Interviewer: The target is a hydrogenase expression/formation protein from Hyphomicrobiales.

Target sequence: MPSVLVRALSERARLPLIDETNIDAFLAPAAGEPDNAALFFTGDPSQRPEADDVAVVLPHILQAFQGRLRGAVVLRTAEDKLKARFNVVVMPSLAVTRRDQPVGVLGKIRDWSEYVEKISAWLAPDAPVMVPSGGPKVEITHAGKEIVR

Starting binder: DEEEEEEEEELDLSDPADKFMVDLIEEFEEELEEAKEDDDEDDEDDEDEELKGAMRSYKKIIGRFSKYISDRNKKKGERFKKRFLKIYDKYKNN

Predicted structure:
């Protein structure tokens, strides 16, 4: 199991746990649900201790955008399968979507003002959608993982 | 054991960074109370490892954001750090 702080996101804050089998259902909002979601890619907490920092901040982000942003935690077993789809290149990351399309990514831990500023801009109805990882990404054609040097 | 409202009156809660810090410190206190209730009466090293990990993360984040506030208002940043340490010491000495 991940750290106690990451586990609290699902156990106490009731965030759904997402893998490749349920992500499309999660990203399709039900009636009355907002279009935007934040997907938390944690990484390995023992090697990525910043995951705990983001886990502490994430519920406060969701509260600040209450009614406009849904949140979920990506299961460790699904991170490698999903990260390219949402343009996630570092762990931990918060990937923000509009329905099933990525609109932005915040890698590592950020200042509070940066979370508010960037996410506010991405939740705007006219915020541009990022190209899915199938665009000019070279990961599959070169090394089978994201471009890391 | 006195986390008085007096300190909150000096903290301008209309400032989003200040509100975030107050909420974070309150969450830390709530997490400590919840972890304490889930422990067996044997509060030995093993059960403290999970709590110690959580405390490290809160200390790091509160310290980072207190420093960020201190760069703008040193007195306010020190008050956030002091409030956190008061809660931590109260738990450790229980």
């Amino acid at each position: 199991m991940p750290s106690v702080l990451v586990r609290a996101l699902s156990e106490r804050a009731r965030l759904p746990l997402i893998d490749e089998t349920n992500i499309d259902a999660f990203l399709a909002p039900a009636a009355g649900e907002p279009d935007n979601a934040a997907l938390f890619f944690t990484g390995d907490p023992s090697q990525r201790p910043e995951a705990d920092d983001v886990a502490v901040v994430l519920p406060h982000i969701l509260q600040a955008f209450q009614g406009r942003l849904r949140g979920a935690v990506v299961l460790r077993t699904a991170e490698d399968k999903l990260k390219a789809r949402f343009n996630v290149v570092v762990m931990p990351s918060l990937a923000v979507t509009r329905r099933d399309q990525p609109v932005g990514v915040l890698g590592k831990i950020r200042d509070w003002s940066e979370y508010v500023e960037k996410i506010s801009a991405w939740l705007a109805p006219d915020a541009p959608v990022m190209v899915p990882s199938g665009g000019p990404k070279v990961e599959i054609t070169h090394a089978g993982k994201e471009i890391v040097r | 054991d006195e986390e008085e409202e007096e300190e909150e009156e000096e903290l301008d809660l209309s400032d989003p960074a200040d509100k975030f810090m107050v909420d974070l410190i309150e969450e830390f206190e709530e997490e400590l109370e919840e972890a304490k209730e889930d422990d067996d009466e044997d509060d030995e090293d093993d059960e403290d490892e999970e709590l110690k990990g959580a405390m490290r993360s809160y200390k790091k984040i509160i310290g980072r954001f207190s420093k960020y506030i201190s760069d703008r208002n040193k007195k306010k940043g020190e008050r956030f750090k002091k409030r956190f340490l008061k809660i931590y010491d109260k738990y450790k000495n229980n």

Designer: All structures and binding effects here are model predictions, so experiments might show something different.

Interviewer: The first binder swaps are E50->V, S57->L and I61->H. E50 touches target V4 and pairs with R7, S57 grazes the target, and I61 rests against target D53 and V56. Are they worth keeping?

Designer: No, predicted binding declines. With no reliable pose, the cause is unclear, and the starting design remains the parent.

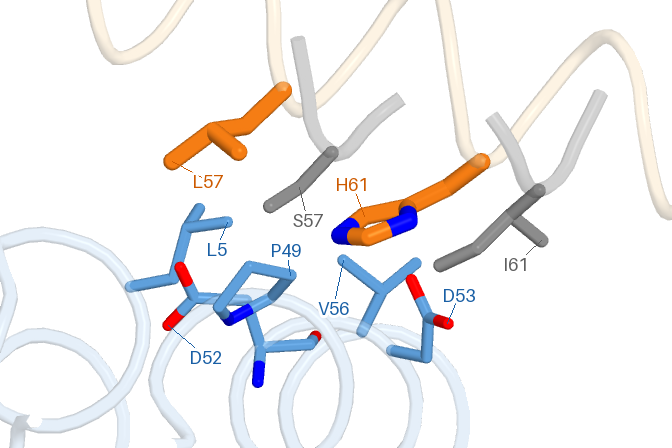
I61->H and S57->L near target L5, D52, D53 and V56, with old side chains gray, new ones orange and target residues blue. Dashes in these pictures mark polar contacts in a single prediction; a bond that most other predictions lack is treated as absent in the text.

Interviewer: Next come A54->V, Y58->R and I61->Y, all in the binder's third helix. A54 contacts target L5, Y58 target V56, and I61 target D53 and V56. How does the bound state respond?

Designer: It is predicted to be destabilised, so the parent stays. The pose is again uncertain, though a bulky ring at binder position 61 may fit poorly.

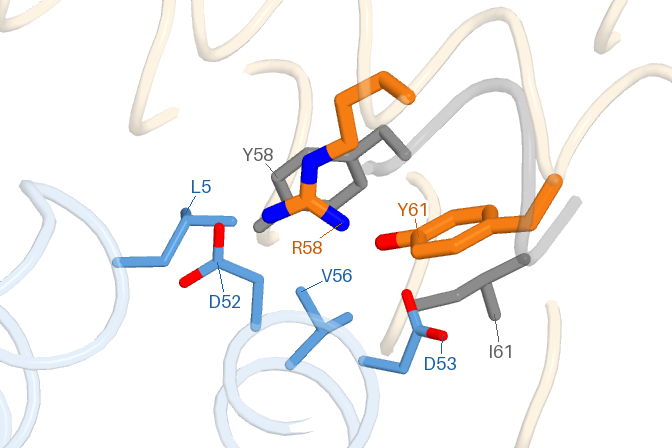
I61->Y and Y58->R, laid onto the parent's pose, near target L5, D53 and V56.

Interviewer: Take E27->N and E50->Y. E27, in the second helix, hydrogen-bonds to target H60, while E50 meets target V4 and R7. What happens to affinity?

Designer: Predicted affinity increases, making this the parent. N27 lies against target H60, and Y50 covers target V4, L5, A8 and R12. Covering that largely greasy patch may outweigh the lost salt bridge, though either swap could be responsible.

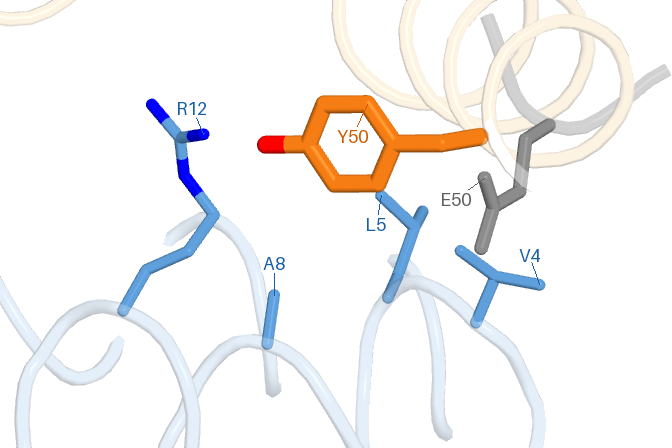
E50->Y near target V4, L5, A8 and R12, with the old binder laid onto the new pose.

Interviewer: Now E26->D, F65->Y and Y68->E. E26 has no lasting contact, F65 sits against target V57, D111 and W112, and Y68 touches target S113. Gain or loss?

Designer: A large predicted gain, and all three carry forward. D26 stays unengaged. Y65 keeps the packing and hydrogen-bonds to the target's R110 backbone. E68 bonds to target S113 and the backbone of W112 and S113. Backbone amides at a helix's start suit a carboxylate, which may offset the like charge of nearby target D111.

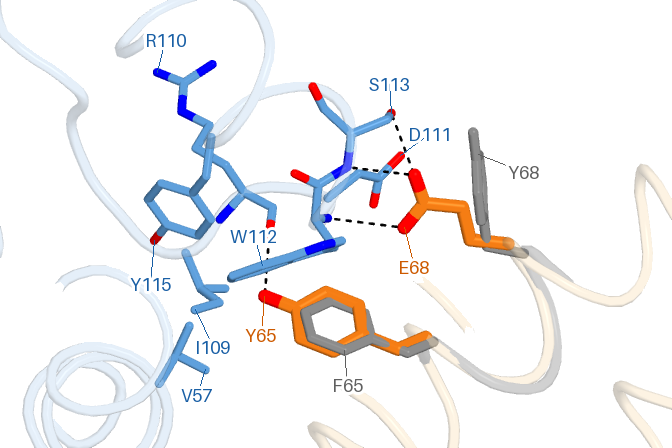
F65->Y and Y68->E near target V57, R110, D111, W112 and S113.

Interviewer: Consider L24->N, E49->Q and E68->I. L24 touches target H60, E49 touches target V4, and E68 bonds to target W112 and S113. Would you keep them?

Designer: No, predicted binding declines sharply, and no dependable pose emerges. Isoleucine cannot make glutamate's side-chain hydrogen bonds, a plausible but unisolated cause.

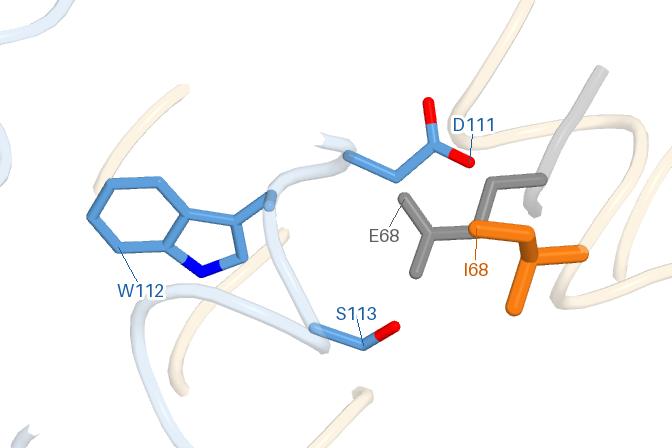
E68->I near target D111, W112 and S113.

Interviewer: With E31->D and Y50->R, E31 starts out paired with target R12, and Y50 against target V4 and L5. What becomes of the bound state?

Designer: It is essentially unaltered in the prediction, so the parent stands. D31 keeps the salt bridge, R50 touches target V4, and binder A54 picks up target L5. Position 50 apparently need not be aromatic.

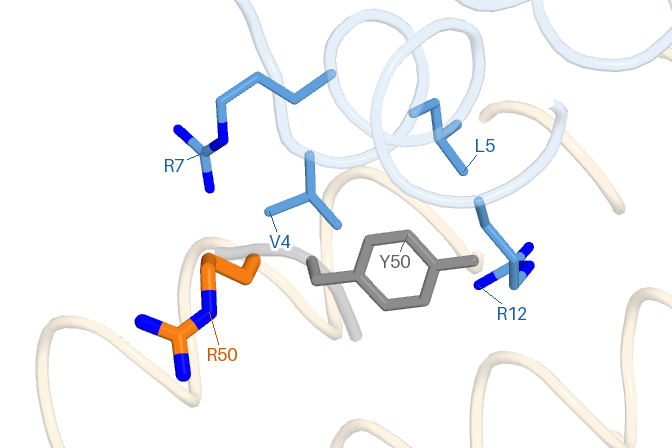
Y50->R near target V4, L5, R7 and R12.

Interviewer: What about affinity with E31->L, Y65->F and E68->Y? E31 pairs with target R12, while Y65 and E68 bond to the target backbone from R110 to S113.

Designer: Predicted affinity decreases steeply, so the swaps are dropped. L31 loses contact, and binder E34 also loses its salt bridge to target R12. F65 and Y68 still pack, and Y68 bonds to target S113, but the backbone bonds vanish. Undoing the earlier pair of swaps probably matters most.

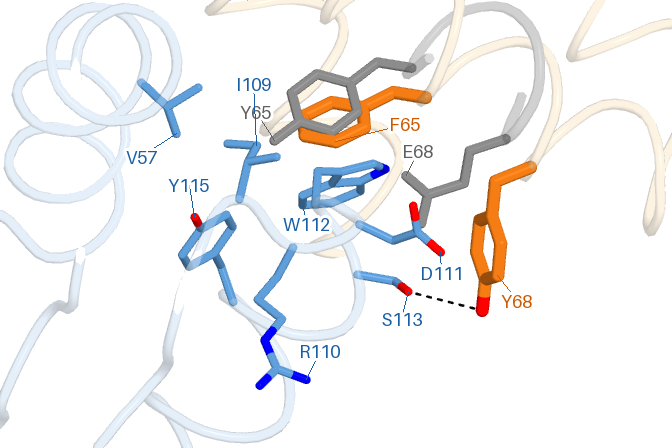
Y65->F and E68->Y near target R110, D111, W112 and S113.

Interviewer: Then N27->S and Y65->W. N27 leans on target H60, and Y65 contacts target V57, D111, W112 and the R110 backbone. Gain or loss?

Designer: Seemingly a loss in predicted binding, leaving the parent in place. S27 only brushes target H60, and binder I61 loses target I109. Yet W65 keeps tyrosine's contacts and adds target Y115, so the contacts give no clear explanation.

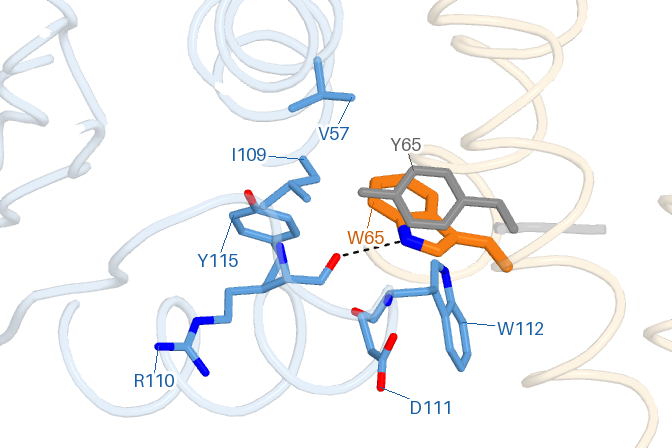
Y65->W near target V57, R110, D111, W112 and Y115.

Interviewer: I61->L comes alone. I61 now sits against target D53, V57 and I109. Is it worth adopting?

Designer: Yes, predicted binding improves, and this becomes the parent. L61 keeps those neighbours and also reaches target V56. Leucine is equally greasy but branches farther from the backbone, which probably suits this patch's shape.

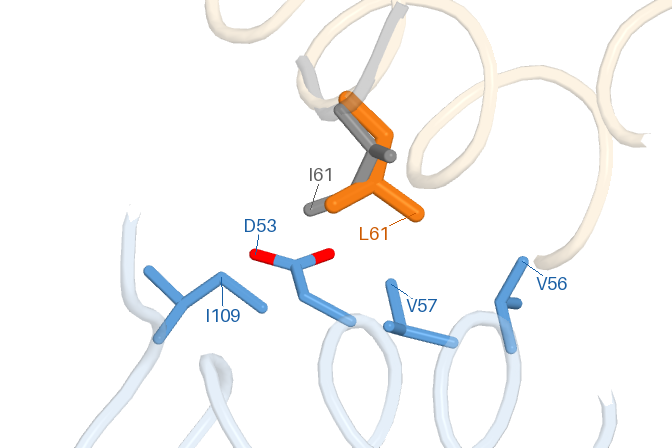
I61->L near target D53, V56, V57 and I109.

Interviewer: Next are P16->L and Y65->N. P16 skims target W112, while Y65 packs against it, V57 and D111 and bonds to the R110 backbone. How is the bound state affected?

Designer: The model has it strongly destabilised, so neither is kept. L16 gains contacts with target W112 and V116. N65 bonds to the target's W112 backbone but loses the ring's packing, and binder E68 loses its backbone bonds. The ring may help hold E68 in position.

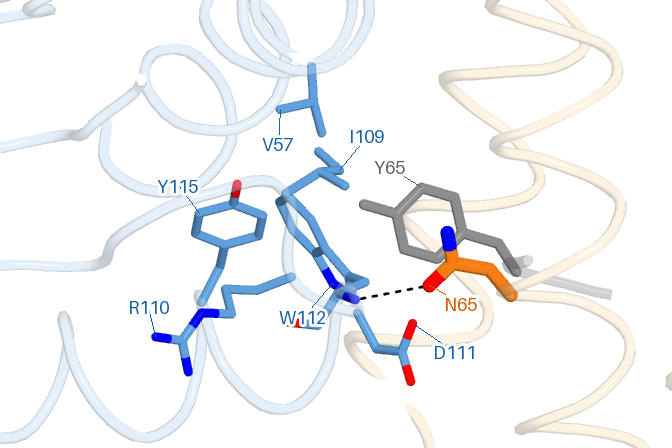
Y65->N near target V57, R110, D111 and W112.

Interviewer: Evaluate L24->I, E47->Q and L61->Q for affinity. L24 touches target H60, E47 makes no persistent contact, and L61 meets target D53, V56, V57 and I109.

Designer: Predicted affinity decreases, and the parent holds. I24 and Q47 behave like their predecessors. Q61 keeps its neighbours and even hydrogen-bonds to target D53, but burying an amide among greasy side chains may cost more than that bond returns.

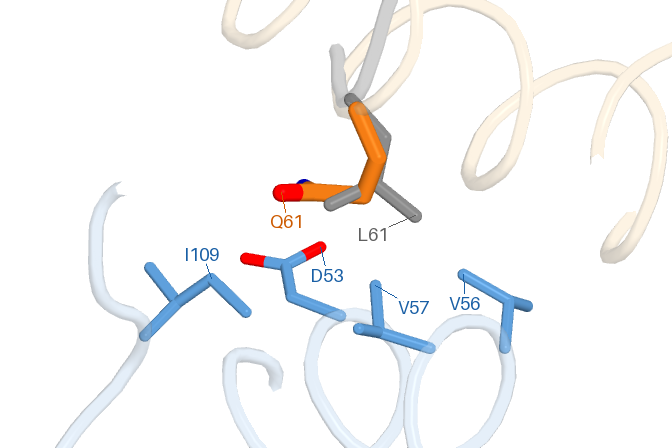
L61->Q near target D53, V56, V57 and I109.

Interviewer: Take A17->H, K60->M and Y65->P. A17 grazes target W112, K60 pairs with target D53, and Y65 rests on target V57, D111 and W112. Gain or loss?

Designer: A heavy predicted loss, so they are discarded. H17 still only grazes, M60 forfeits the salt bridge, and P65 hardly reaches target D111. Binder E68 loses its bond to the target's W112 backbone. Proline probably distorts the helix besides removing the ring.

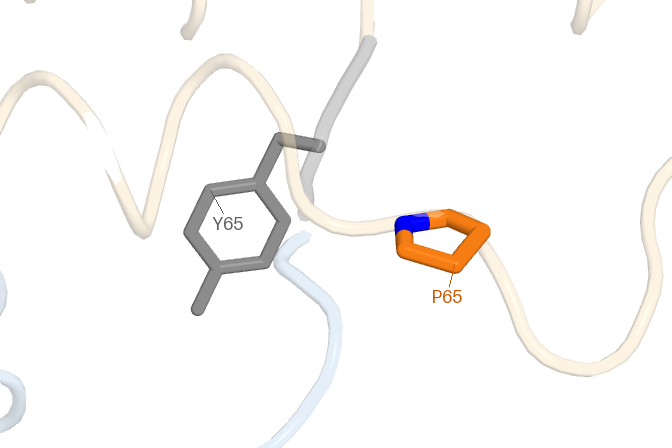
Y65->P, with the old binder laid onto the new pose and no target residue close enough to draw.

Interviewer: Now D23->F, E31->K and D46->N. D23 brushes target H60, while E31 and D46 pair with target R12 and R7 respectively. Should they stay?

Designer: No, predicted binding falls sharply. F23 only skims target H60 and Q63, and both salt bridges disappear. Removing two acids and adding a lysine probably suits this arginine-bearing target helix poorly.

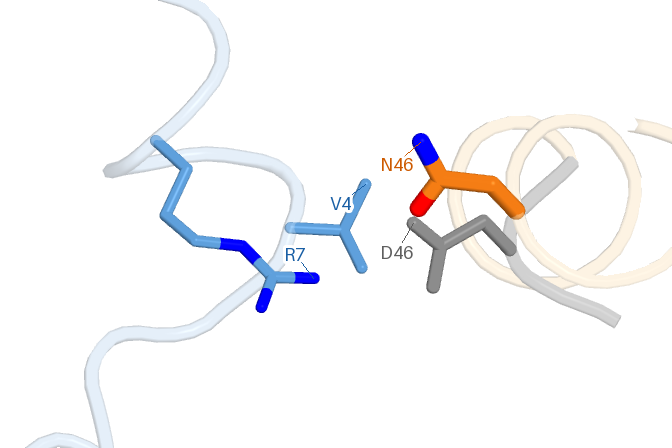
D46->N near target V4 and R7.

Interviewer: How does the bound state fare with F20->A, D23->Q and A54->G? F20 lies against target H60 and W112, whereas D23 and A54 just graze target H60 and L5 respectively.

Designer: It is predicted to be greatly destabilised, so the parent remains. Q23 and G54 stay marginal. A20 keeps target W112 but loses H60, and binder L61 loses target V57. Removing the ring probably leaves a gap, and glycine may loosen the helix.

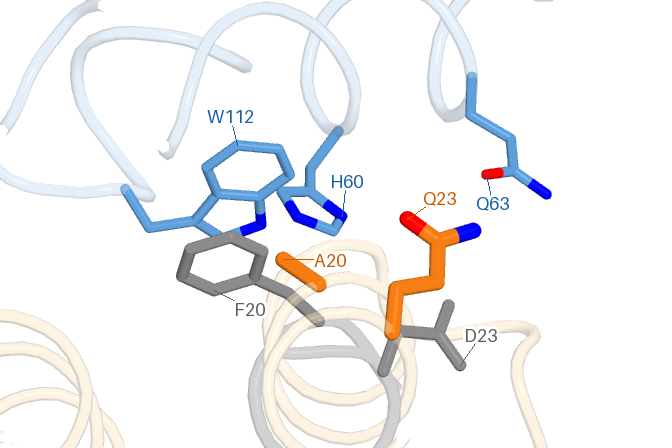
F20->A and D23->Q near target H60, Q63 and W112.

Interviewer: Consider E31->M, G53->E and K60->R. E31 pairs with target R12, G53 skims target L5, and K60 pairs with target D53. What is the effect on affinity?

Designer: Predicted affinity increases, and all three are kept. M31 has no stable contact, so that salt bridge seems dispensable. Binder E53 lies against target V4 and L5, despite the like charge of target D52 nearby. R60 keeps its salt bridge and adds packing against target P49 and D53. The extra packing may explain the gain, though no swap is isolated.

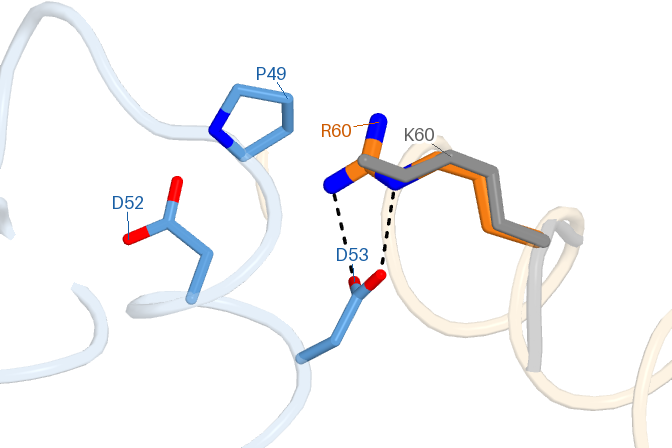
K60->R near target P49, D52 and D53.

Interviewer: Which design is best overall?

Designer: This last variant, predicted to bind far better than the start, with a confidently modelled interface. It carries E26->D, E27->N, E31->M, E50->Y, G53->E, K60->R, I61->L, F65->Y and Y68->E.

Final binder: DEEEEEEEEELDLSDPADKFMVDLIDNFEEMLEEAKEDDDEDDEDDEDEYLKEAMRSYKRLIGRYSKEISDRNKKKGERFKKRFLKIYDKYKNN

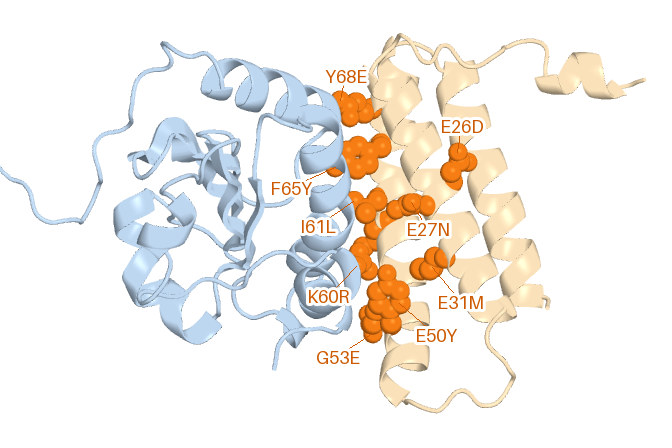
The final complex, with the target pale blue, the binder pale orange and side chains that differ from the start as orange spheres.

Interviewer: What does this target want from a binder?

Designer: The predictions favor binder Y65 and E68 together, a ring and an acid that hydrogen-bond to the target backbone from R110 to S113. They favor leucine at binder 61, against target V56, V57 and I109, the only choice tested alone. Binder F20 supplies a ring against target H60 and W112, with L24 and N27 also meeting H60. Binder 60 suits a positive side chain facing target D53, and binder 50 and 53 suit side chains long enough to reach target V4 and L5.

The predictions disfavor variants that remove the rings at binder 20 or 65, replace E68, put polar or aromatic residues at 61, or make the binder markedly more positive opposite target R7 and R12. Those lessons come from combined swaps, so each remains an inference.